Q: The target is a TfoX family protein from Betaproteobacteria.

Target sequence: MPKPLTPRQRFAHHVVDALRGFGPVEARAMFGGFGIFRHGLMFGLIADDQLYFKADDQSAPEFAARGLNPFRYTAKGRTTELRYFQAPPEVFDDDQQMAEWAGKGYECALRAQRVKDARSARSAARRKATPRPRPG

Starting minibinder: MNVLEFLFEGFIKEAKKMKSKEEFRRQFKDFLSLLDDDTTKKEFESLIVFFYKEYGGFNLELKAIMIESIREEIGIELDFEKVLEKIKKQ

This is the structural model for those sequences.
């Protein structure tokens, strides 16, 4: 008999199921919540039974226009915002809406990956290069 | 101190429970997935120093794993000797 899921695990399973129309995703437990990954890229966050999607300067205005708030984390009297914004609540009732908003998060993750790849390429080039004297 | 260190405290609490270096590496890479793409080299250096201060011990293997993971996941090369010297001055 499988062990009963905790309330947090049940919500994560619900989110993964609701993302079926977007495509295969994986929930990974992370520090009191879950990260939502596709093809190894994190594009969603579950905290306090709320789903958030990754955003950047390009996509954040779309979330803000809908009155959706960034994830806020408070400890030691300080509050910090992550660039993860609330999913609109209708995503749970409409597979097409879920795919659209999850897509915004995943495209953001792809943009971030391109930045990381460019950094890796520059770092590799510097390790192979020796500083060259310049003619005066 | 800074926002990055504040988020990292949760990871540190879980790191103390981890049974293997492979679990540490996986969970550290997951933590890196939360970070904005504008996190700087100096911020990552401070993160590693903060880890050793709060983790309660010195471990060259975990430091190496963190530096390697930052290179692999973020594309930033940290200077191993520079970070080590900062840790020793704590």
């Amino acid at each position: 008999m499988p062990k009963p899921l905790t309330p947090r695990q049940r919500f994560a399973h619900h989110v993964v199921d609701a993302l079926r129309g977007f495509g295969p995703v994986e929930a990974r437990a992370m520090f009191g919540g879950f990260g939502i990954f596709r093809h190894g890229l994190m594009f969603g966050l579950i905290a306090d039974d709320q789903l958030y999607f990754k955003a950047d300067d390009q996509s954040a205005p779309e979330f803000a226009a809908r009155g959706l708030n960034p994830f806020r984390y408070t400890a030691k009297g300080r509050t910090t915002e992550l660039r993860y914004f609330q999913a609109p609540p209708e995503v749970f009732d409409d597979d097409q809406q879920m795919a659209e908003w999850a897509g915004k998060g995943y495209e953001c993750a792809l943009r971030a990956q391109r930045v990381k790849d460019a950094r890796s390429a520059r770092s590799a080039a510097r390790r192979k290069a020796t500083p060259r004297p310049r003619p005066g | 101190m800074n926002v990055l260190e504040f988020l990292f405290e949760g990871f540190i609490k879980e790191a103390k429970k981890m049974k293997s270096k492979e679990e540490f590496r996986r969970q550290f890479k997951d933590f890196l997935s939360l970070l904005d793409d504008d996190t700087t080299k100096k911020e990552f250096e401070s993160l590693i120093v903060f880890f050793y201060k709060e983790y309660g011990g010195f471990n060259l293997e975990l430091k190496a794993i963190m530096i390697e993971s930052i290179r692999e996941e973020i594309g930033i090369e940290l200077d191993f000797e520079k970070v080590l010297e900062k840790i020793k001055k704590q």

A: Every structure and effect on binding here is a computational prediction, not a measurement.

Q: What does F31->W + T39->N do to the binder? Its F31, on helix 2, rests against the target's own F31, and loop residue T39 grazes target R119.

A: Predicted affinity is about the same, so the start remains the parent sequence. W31 still meets target F31, N39 has no steady partner, and the pose shifts. Either aromatic ring seems to serve at 31.

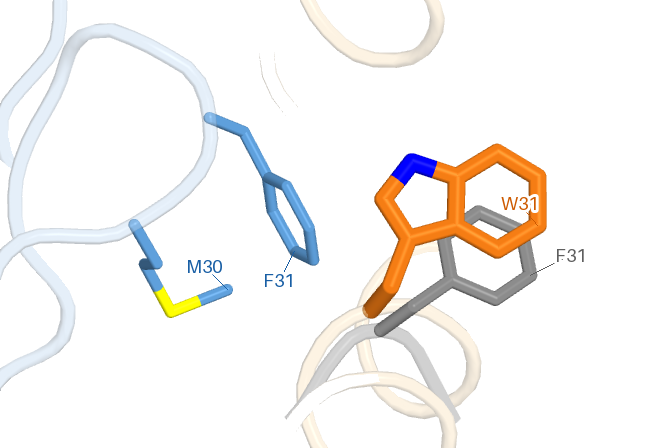
Binder F31->W near target M30 and F31, with the old side chain gray, the new one orange and target residues blue. Each close-up shows one of several predicted models, with close polar atoms joined by dashes; the text follows the consensus of the predictions, so the two can differ.

Q: What about F6->I + I76->Y? F6, on helix 1, lies against target Y73, T74, A75 and T80, and loop residue I76 against target R119.

A: Predicted binding is stronger, and this becomes the parent sequence. I6 touches target Y73, A75 and R78, while Y76 adds a hydrogen bond to its packing with target R119. Either mutation could be responsible.

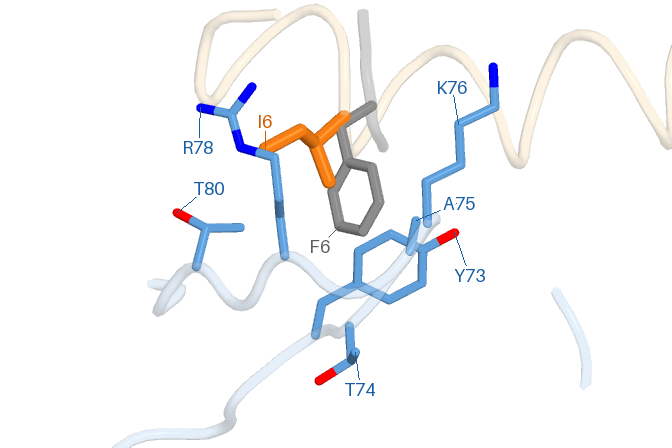
Binder F6->I among target Y73, T74, A75, K76, R78 and T80.

Q: And L34->F + Y76->I? L34, on helix 2, contacts target M30, F31 and M42, while Y76 bonds to target R119.

A: The pair is predicted to be harmless but is not kept. F34 reaches target M30, M42, L45 and L82, and I76 packs without the hydrogen bond. The hydrophobic patch apparently has room for a ring.

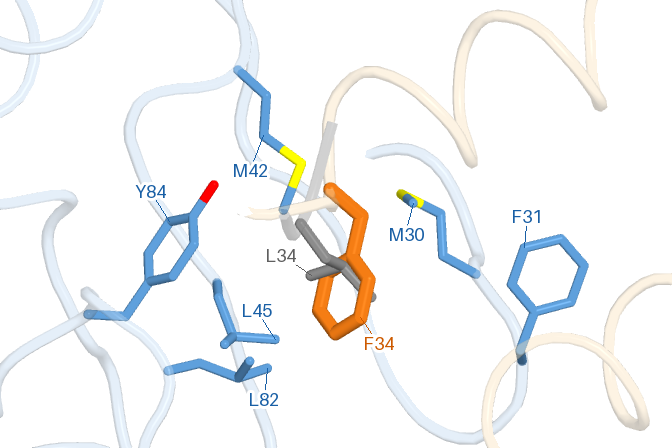
Binder L34->F among target M30, F31, M42, L45, L82 and Y84.

Q: How does G75->L + E77->D fare? In this loop, G75 makes a backbone hydrogen bond to target S123, and E77 a salt bridge with target R127.

A: Predicted affinity is lower, so both are dropped. Neither new residue holds a steady contact. Leucine may forbid a loop shape that flexible glycine allows, though this step cannot separate the mutations.

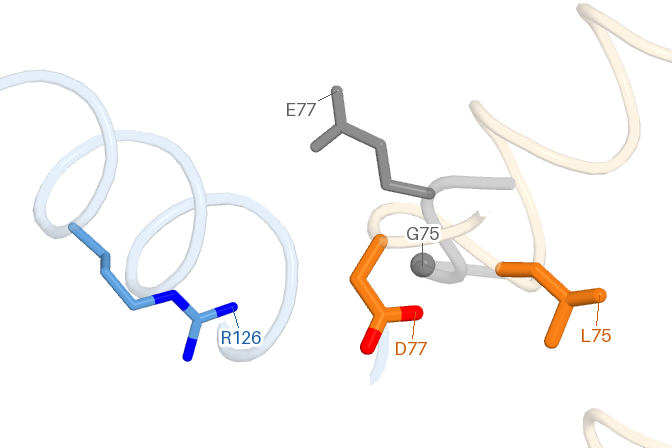
Binder G75->L + E77->D near target R126, with the old binder laid onto the new pose.

Q: What happens with L34->N + E73->A? L34 sits against target M30, F31 and M42, and E73, on helix 4, brushes target K116.

A: Predicted binding is far weaker, and the parent sequence stands. The binder cannot be placed reliably, so its contacts are unknown. A polar amide facing a hydrophobic patch is a plausible cause.

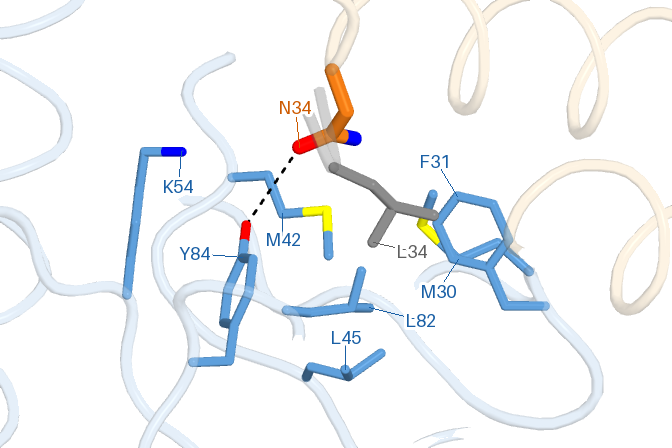
Binder L34->N near target M30, F31, M42, L45, K54, L82 and Y84.

Q: And I6->L + Y76->L? I6 touches target Y73, A75 and R78, and Y76 bonds to target R119.

A: Predicted affinity hardly moves, and neither is kept. L6 retains target A75 and R78, and L76 still lies against target R119, suggesting that the tyrosine's hydrogen bond is dispensable.

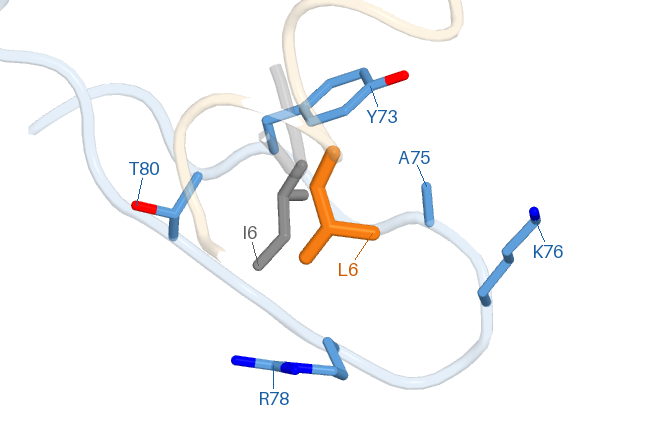
Binder I6->L beside target Y73, A75, K76, R78 and T80.

Q: What of D30->E + I74->M? D30, on helix 2, pairs with target R28 and touches target M30 and F37. The backbone of I74, on helix 4, bonds to target R119.

A: Predicted binding is similar, so the parent sequence stays. E30 loses the salt bridge and lies on target M30 and F31. M74 keeps its backbone bond and adds target K116, perhaps compensating.

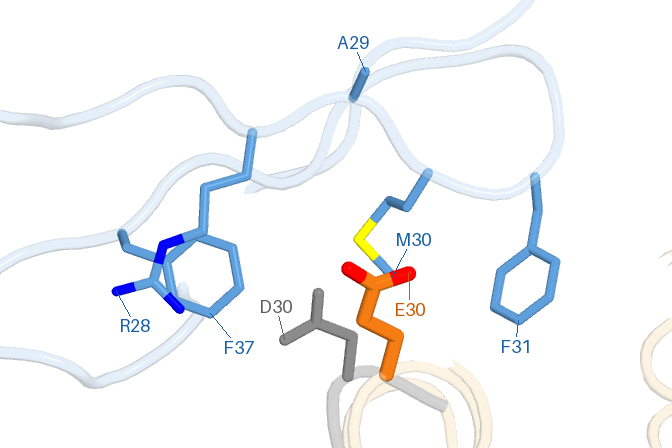
Binder D30->E near target R28, A29, M30, F31 and F37.

Q: What does S33->Q do alone? S33, on helix 2, touches target M42 and makes a backbone hydrogen bond to target Y84.

A: Predicted affinity is far higher, and Q33 joins the parent sequence. It keeps those contacts and adds hydrogen bonds to the backbone of target G40 and M42. Glutamine's longer side chain probably reaches polar groups that serine cannot.

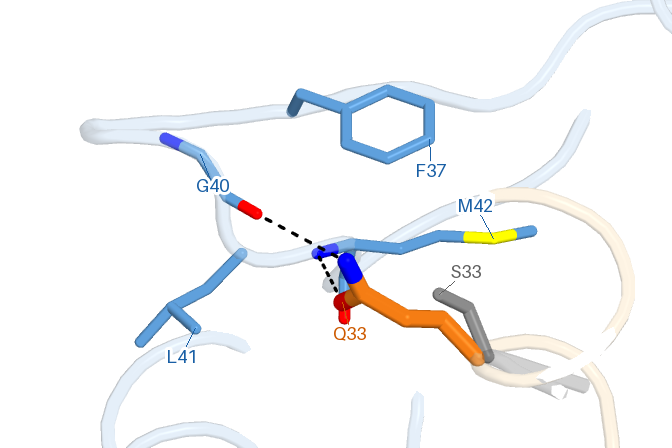
Binder S33->Q beside target F37, G40, L41 and M42.

Q: How about L7->V + E72->S? L7, on helix 1, contacts target F31 and L82, and the backbone of E72, on helix 4, bonds to target K116.

A: This step is predicted to be harmless, and is not carried forward. The shorter V7 only skims the target, and S72 has no steady contact. The contacts don't explain why these losses are tolerated.

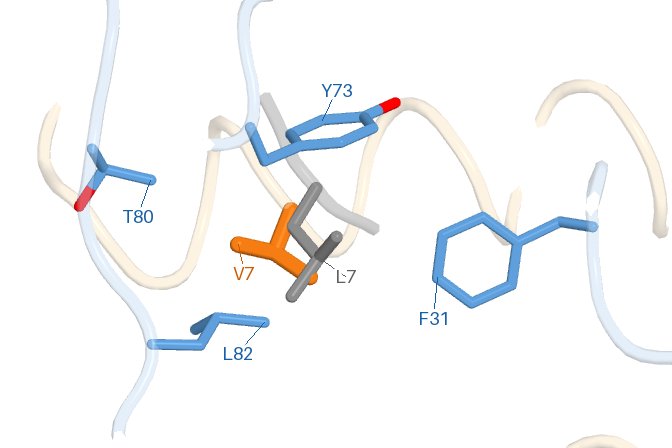
Binder L7->V near target F31, Y73, T80 and L82.

Q: And F31->L + E77->I? Binder F31 meets target F31, while E77 touches target S123 and pairs with target R127.

A: Together they are predicted to be harmful and are discarded. L31 merely grazes target M30, and I77 keeps target S123 but cannot form a salt bridge. The lost ring contact, the lost charge or both may matter.

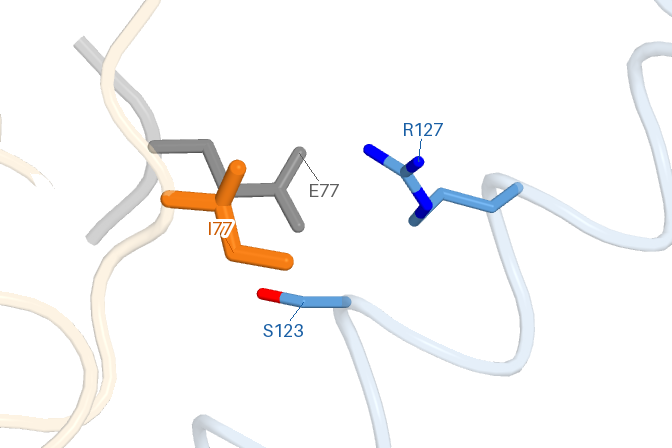
Binder E77->I beside target S123 and R127.

Q: What comes of F11->Y + R71->P? F11, on helix 1, lightly touches target F31, as R71, on helix 4, does target S120.

A: Predicted affinity is much lower, so neither is kept. Y11 settles against target F31 and P71 still brushes target S120, while binder Q33 loses its bond to target Y84. Proline may distort helix 4, but its effect is not isolated.

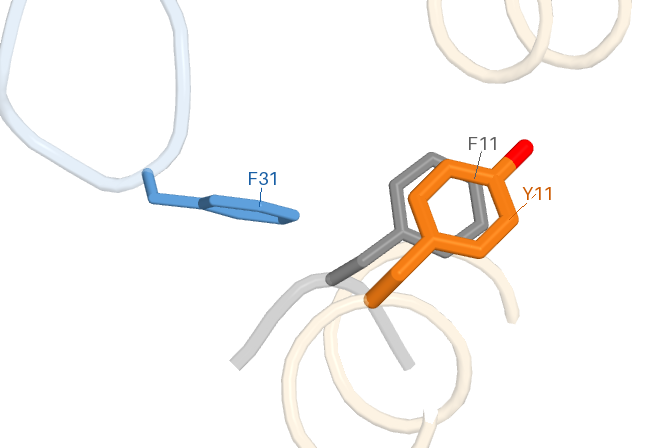
Binder F11->Y beside target F31.

Q: What about F11->V + E77->L, where F11 grazes target F31 and E77 contacts target S123 and R127?

A: The parent sequence stays, because predicted binding is weaker. V11 contacts target F31, L77 only skims target R119, and binder Q33 loses its bonds to target G40 and Y84. Removing the acid at 77 is again a suspect.

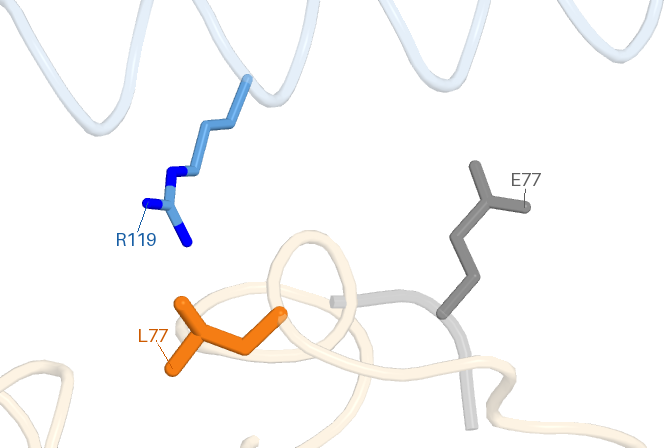
Binder E77->L near target R119, with the old binder laid onto the new pose.

Q: And E14->D + D37->V? E14, on helix 1, leans on target F31, and loop residue D37 forms a salt bridge with target K54.

A: The pair is predicted to be helpful, and both enter the parent sequence. D14 adds a hydrogen bond to the backbone of target F31. V37 trades the salt bridge for packing against target A112, V115 and K116, plus a backbone bond to target R119. That helix face may prefer a nonpolar partner, though the credit cannot be divided.

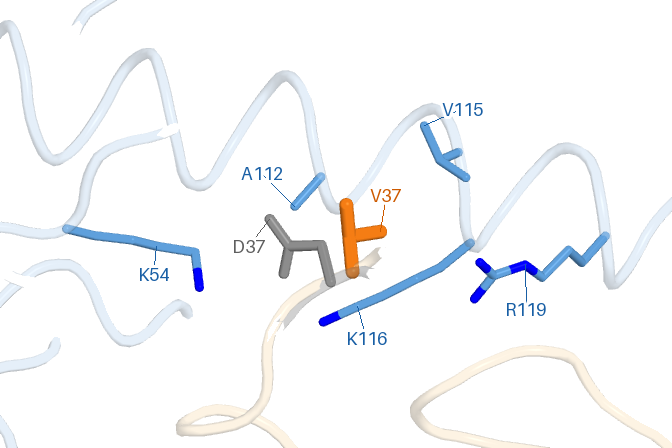
Binder D37->V among target K54, A112, V115, K116 and R119.

Q: How does L7->R + D14->S do? L7 now lies against target Y73 and L82, and D14 bonds to target F31.

A: Predicted affinity is lower, and both are set aside. R7 hydrogen bonds to target T80 and E81 and still touches target L82, while S14 loses its bond. The new polar contacts seemingly fail to replace what leucine and aspartate supply.

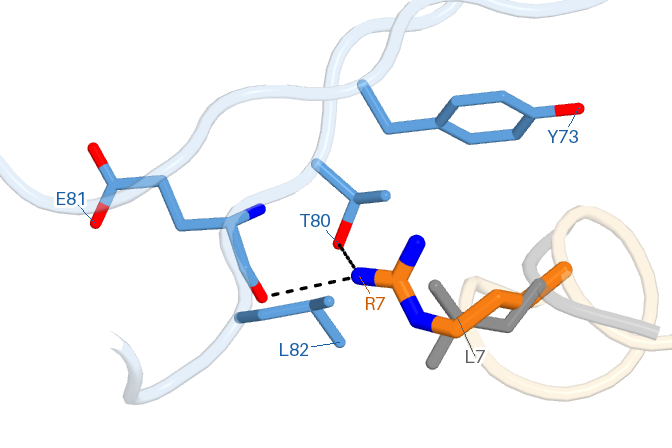
Binder L7->R beside target Y73, T80, E81 and L82.

Q: What about V3->P + F8->M on helix 1? V3 touches target T80, and F8 has no steady target partner.

A: Predicted binding is stronger, making this the parent sequence. P3 only brushes target T80 and M8 has no steady contact, but binder I6 gains target A75 and T79, and binder L7 gains target T80. The effect may be indirect, through how the helix sits.

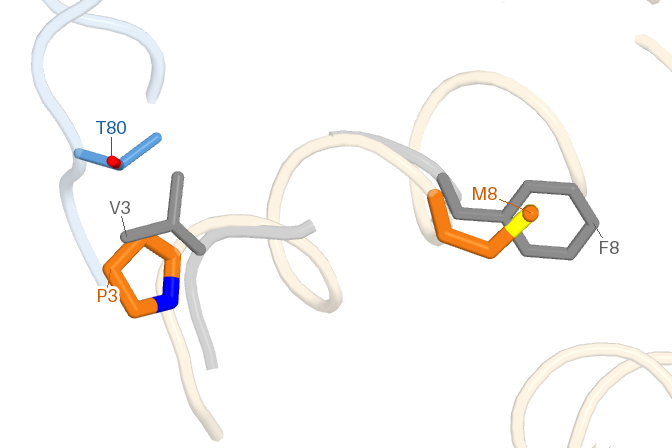
Binder V3->P + F8->M with target T80.

Q: And R26->Q + I74->V? R26, on helix 2, makes no lasting target contact, and the backbone of I74 bonds to target R119.

A: Predicted affinity is essentially unchanged, so neither is adopted. Q26 grazes target R28, and V74 keeps the bond, which probably depends little on the side chain.

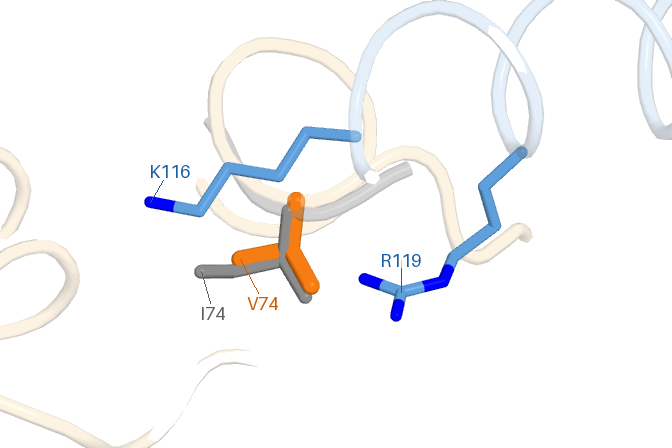
Binder I74->V near target K116 and R119.

Q: What does G10->R + E77->D do? G10, on helix 1, skims target F31 and Y73, and E77 contacts target S123 and R127.

A: Predicted binding stays level, and the parent sequence holds. R10 lies against target F31 and Y73 and bonds to the former's backbone, while D77 keeps the salt bridge. Packing lost at binder I6 and F11 may offset the gains.

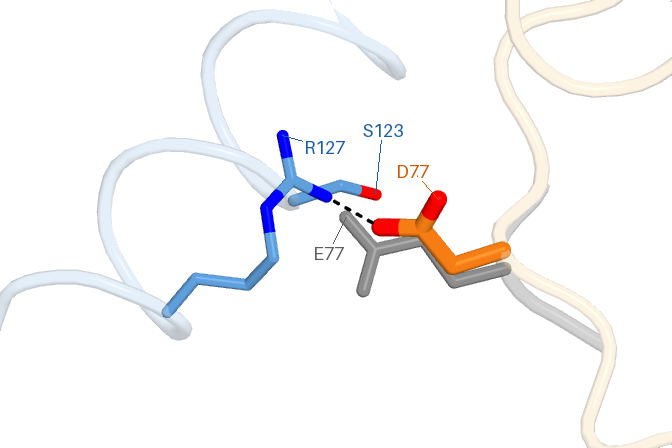
Binder E77->D beside target S123 and R127.

Q: And E77->D alone, shortening the acid that pairs with target R127?

A: It is predicted to be harmless, and E77 is retained. D77 still forms the salt bridge, so charge seems to matter more than length. This points to G75->L as the likelier problem in that earlier pair.

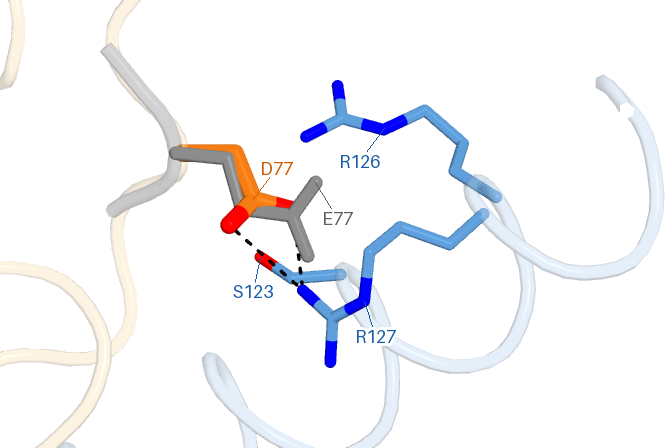
Binder E77->D near target S123, R126 and R127.

Q: Which design comes out best overall?

A: The one carrying V3->P + F6->I + F8->M + E14->D + S33->Q + D37->V + I76->Y. Its predicted affinity is far higher than the start's, and its interface is confidently modelled.

Final sequence: MNPLEILMEGFIKDAKKMKSKEEFRRQFKDFLQLLDVDTTKKEFESLIVFFYKEYGGFNLELKAIMIESIREEIGYELDFEKVLEKIKKQ

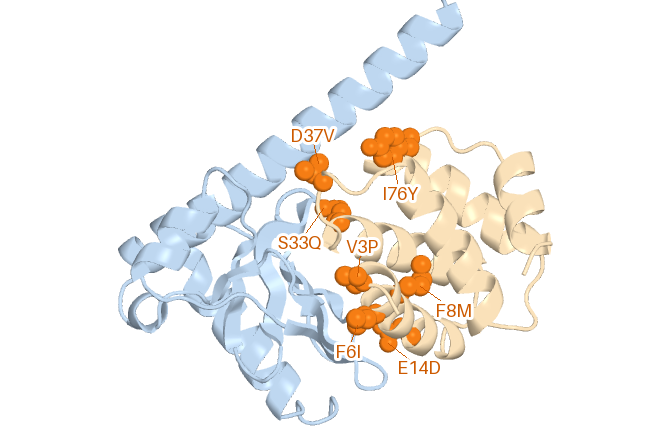
The final complex, with the target pale blue, the binder pale orange and side chains that differ from the start as orange spheres.

Q: What does this target want from a binder?

A: The predictions most clearly favor glutamine at binder position 33, reaching the backbone of target G40 and M42. Nearby, they favor an aromatic residue at binder 31 and a large hydrophobic one at 34, covering the patch around target F31 and L82. Aliphatic residues at binder 6 and 7 suit the strands bearing target Y73 and T80, and either acid at binder 77 suits target R127. Binder V37 with D14, and P3 with M8, are favored as pairs, while 74 and 76 accept several side chains beside target R119.

The predictions disfavor a polar residue at binder 34, proline at 71, leucine at 75, a hydrophobic residue at 77, and arginine at 7 with serine at 14. Each of those warnings comes from paired mutations, so the individual blame is an inference.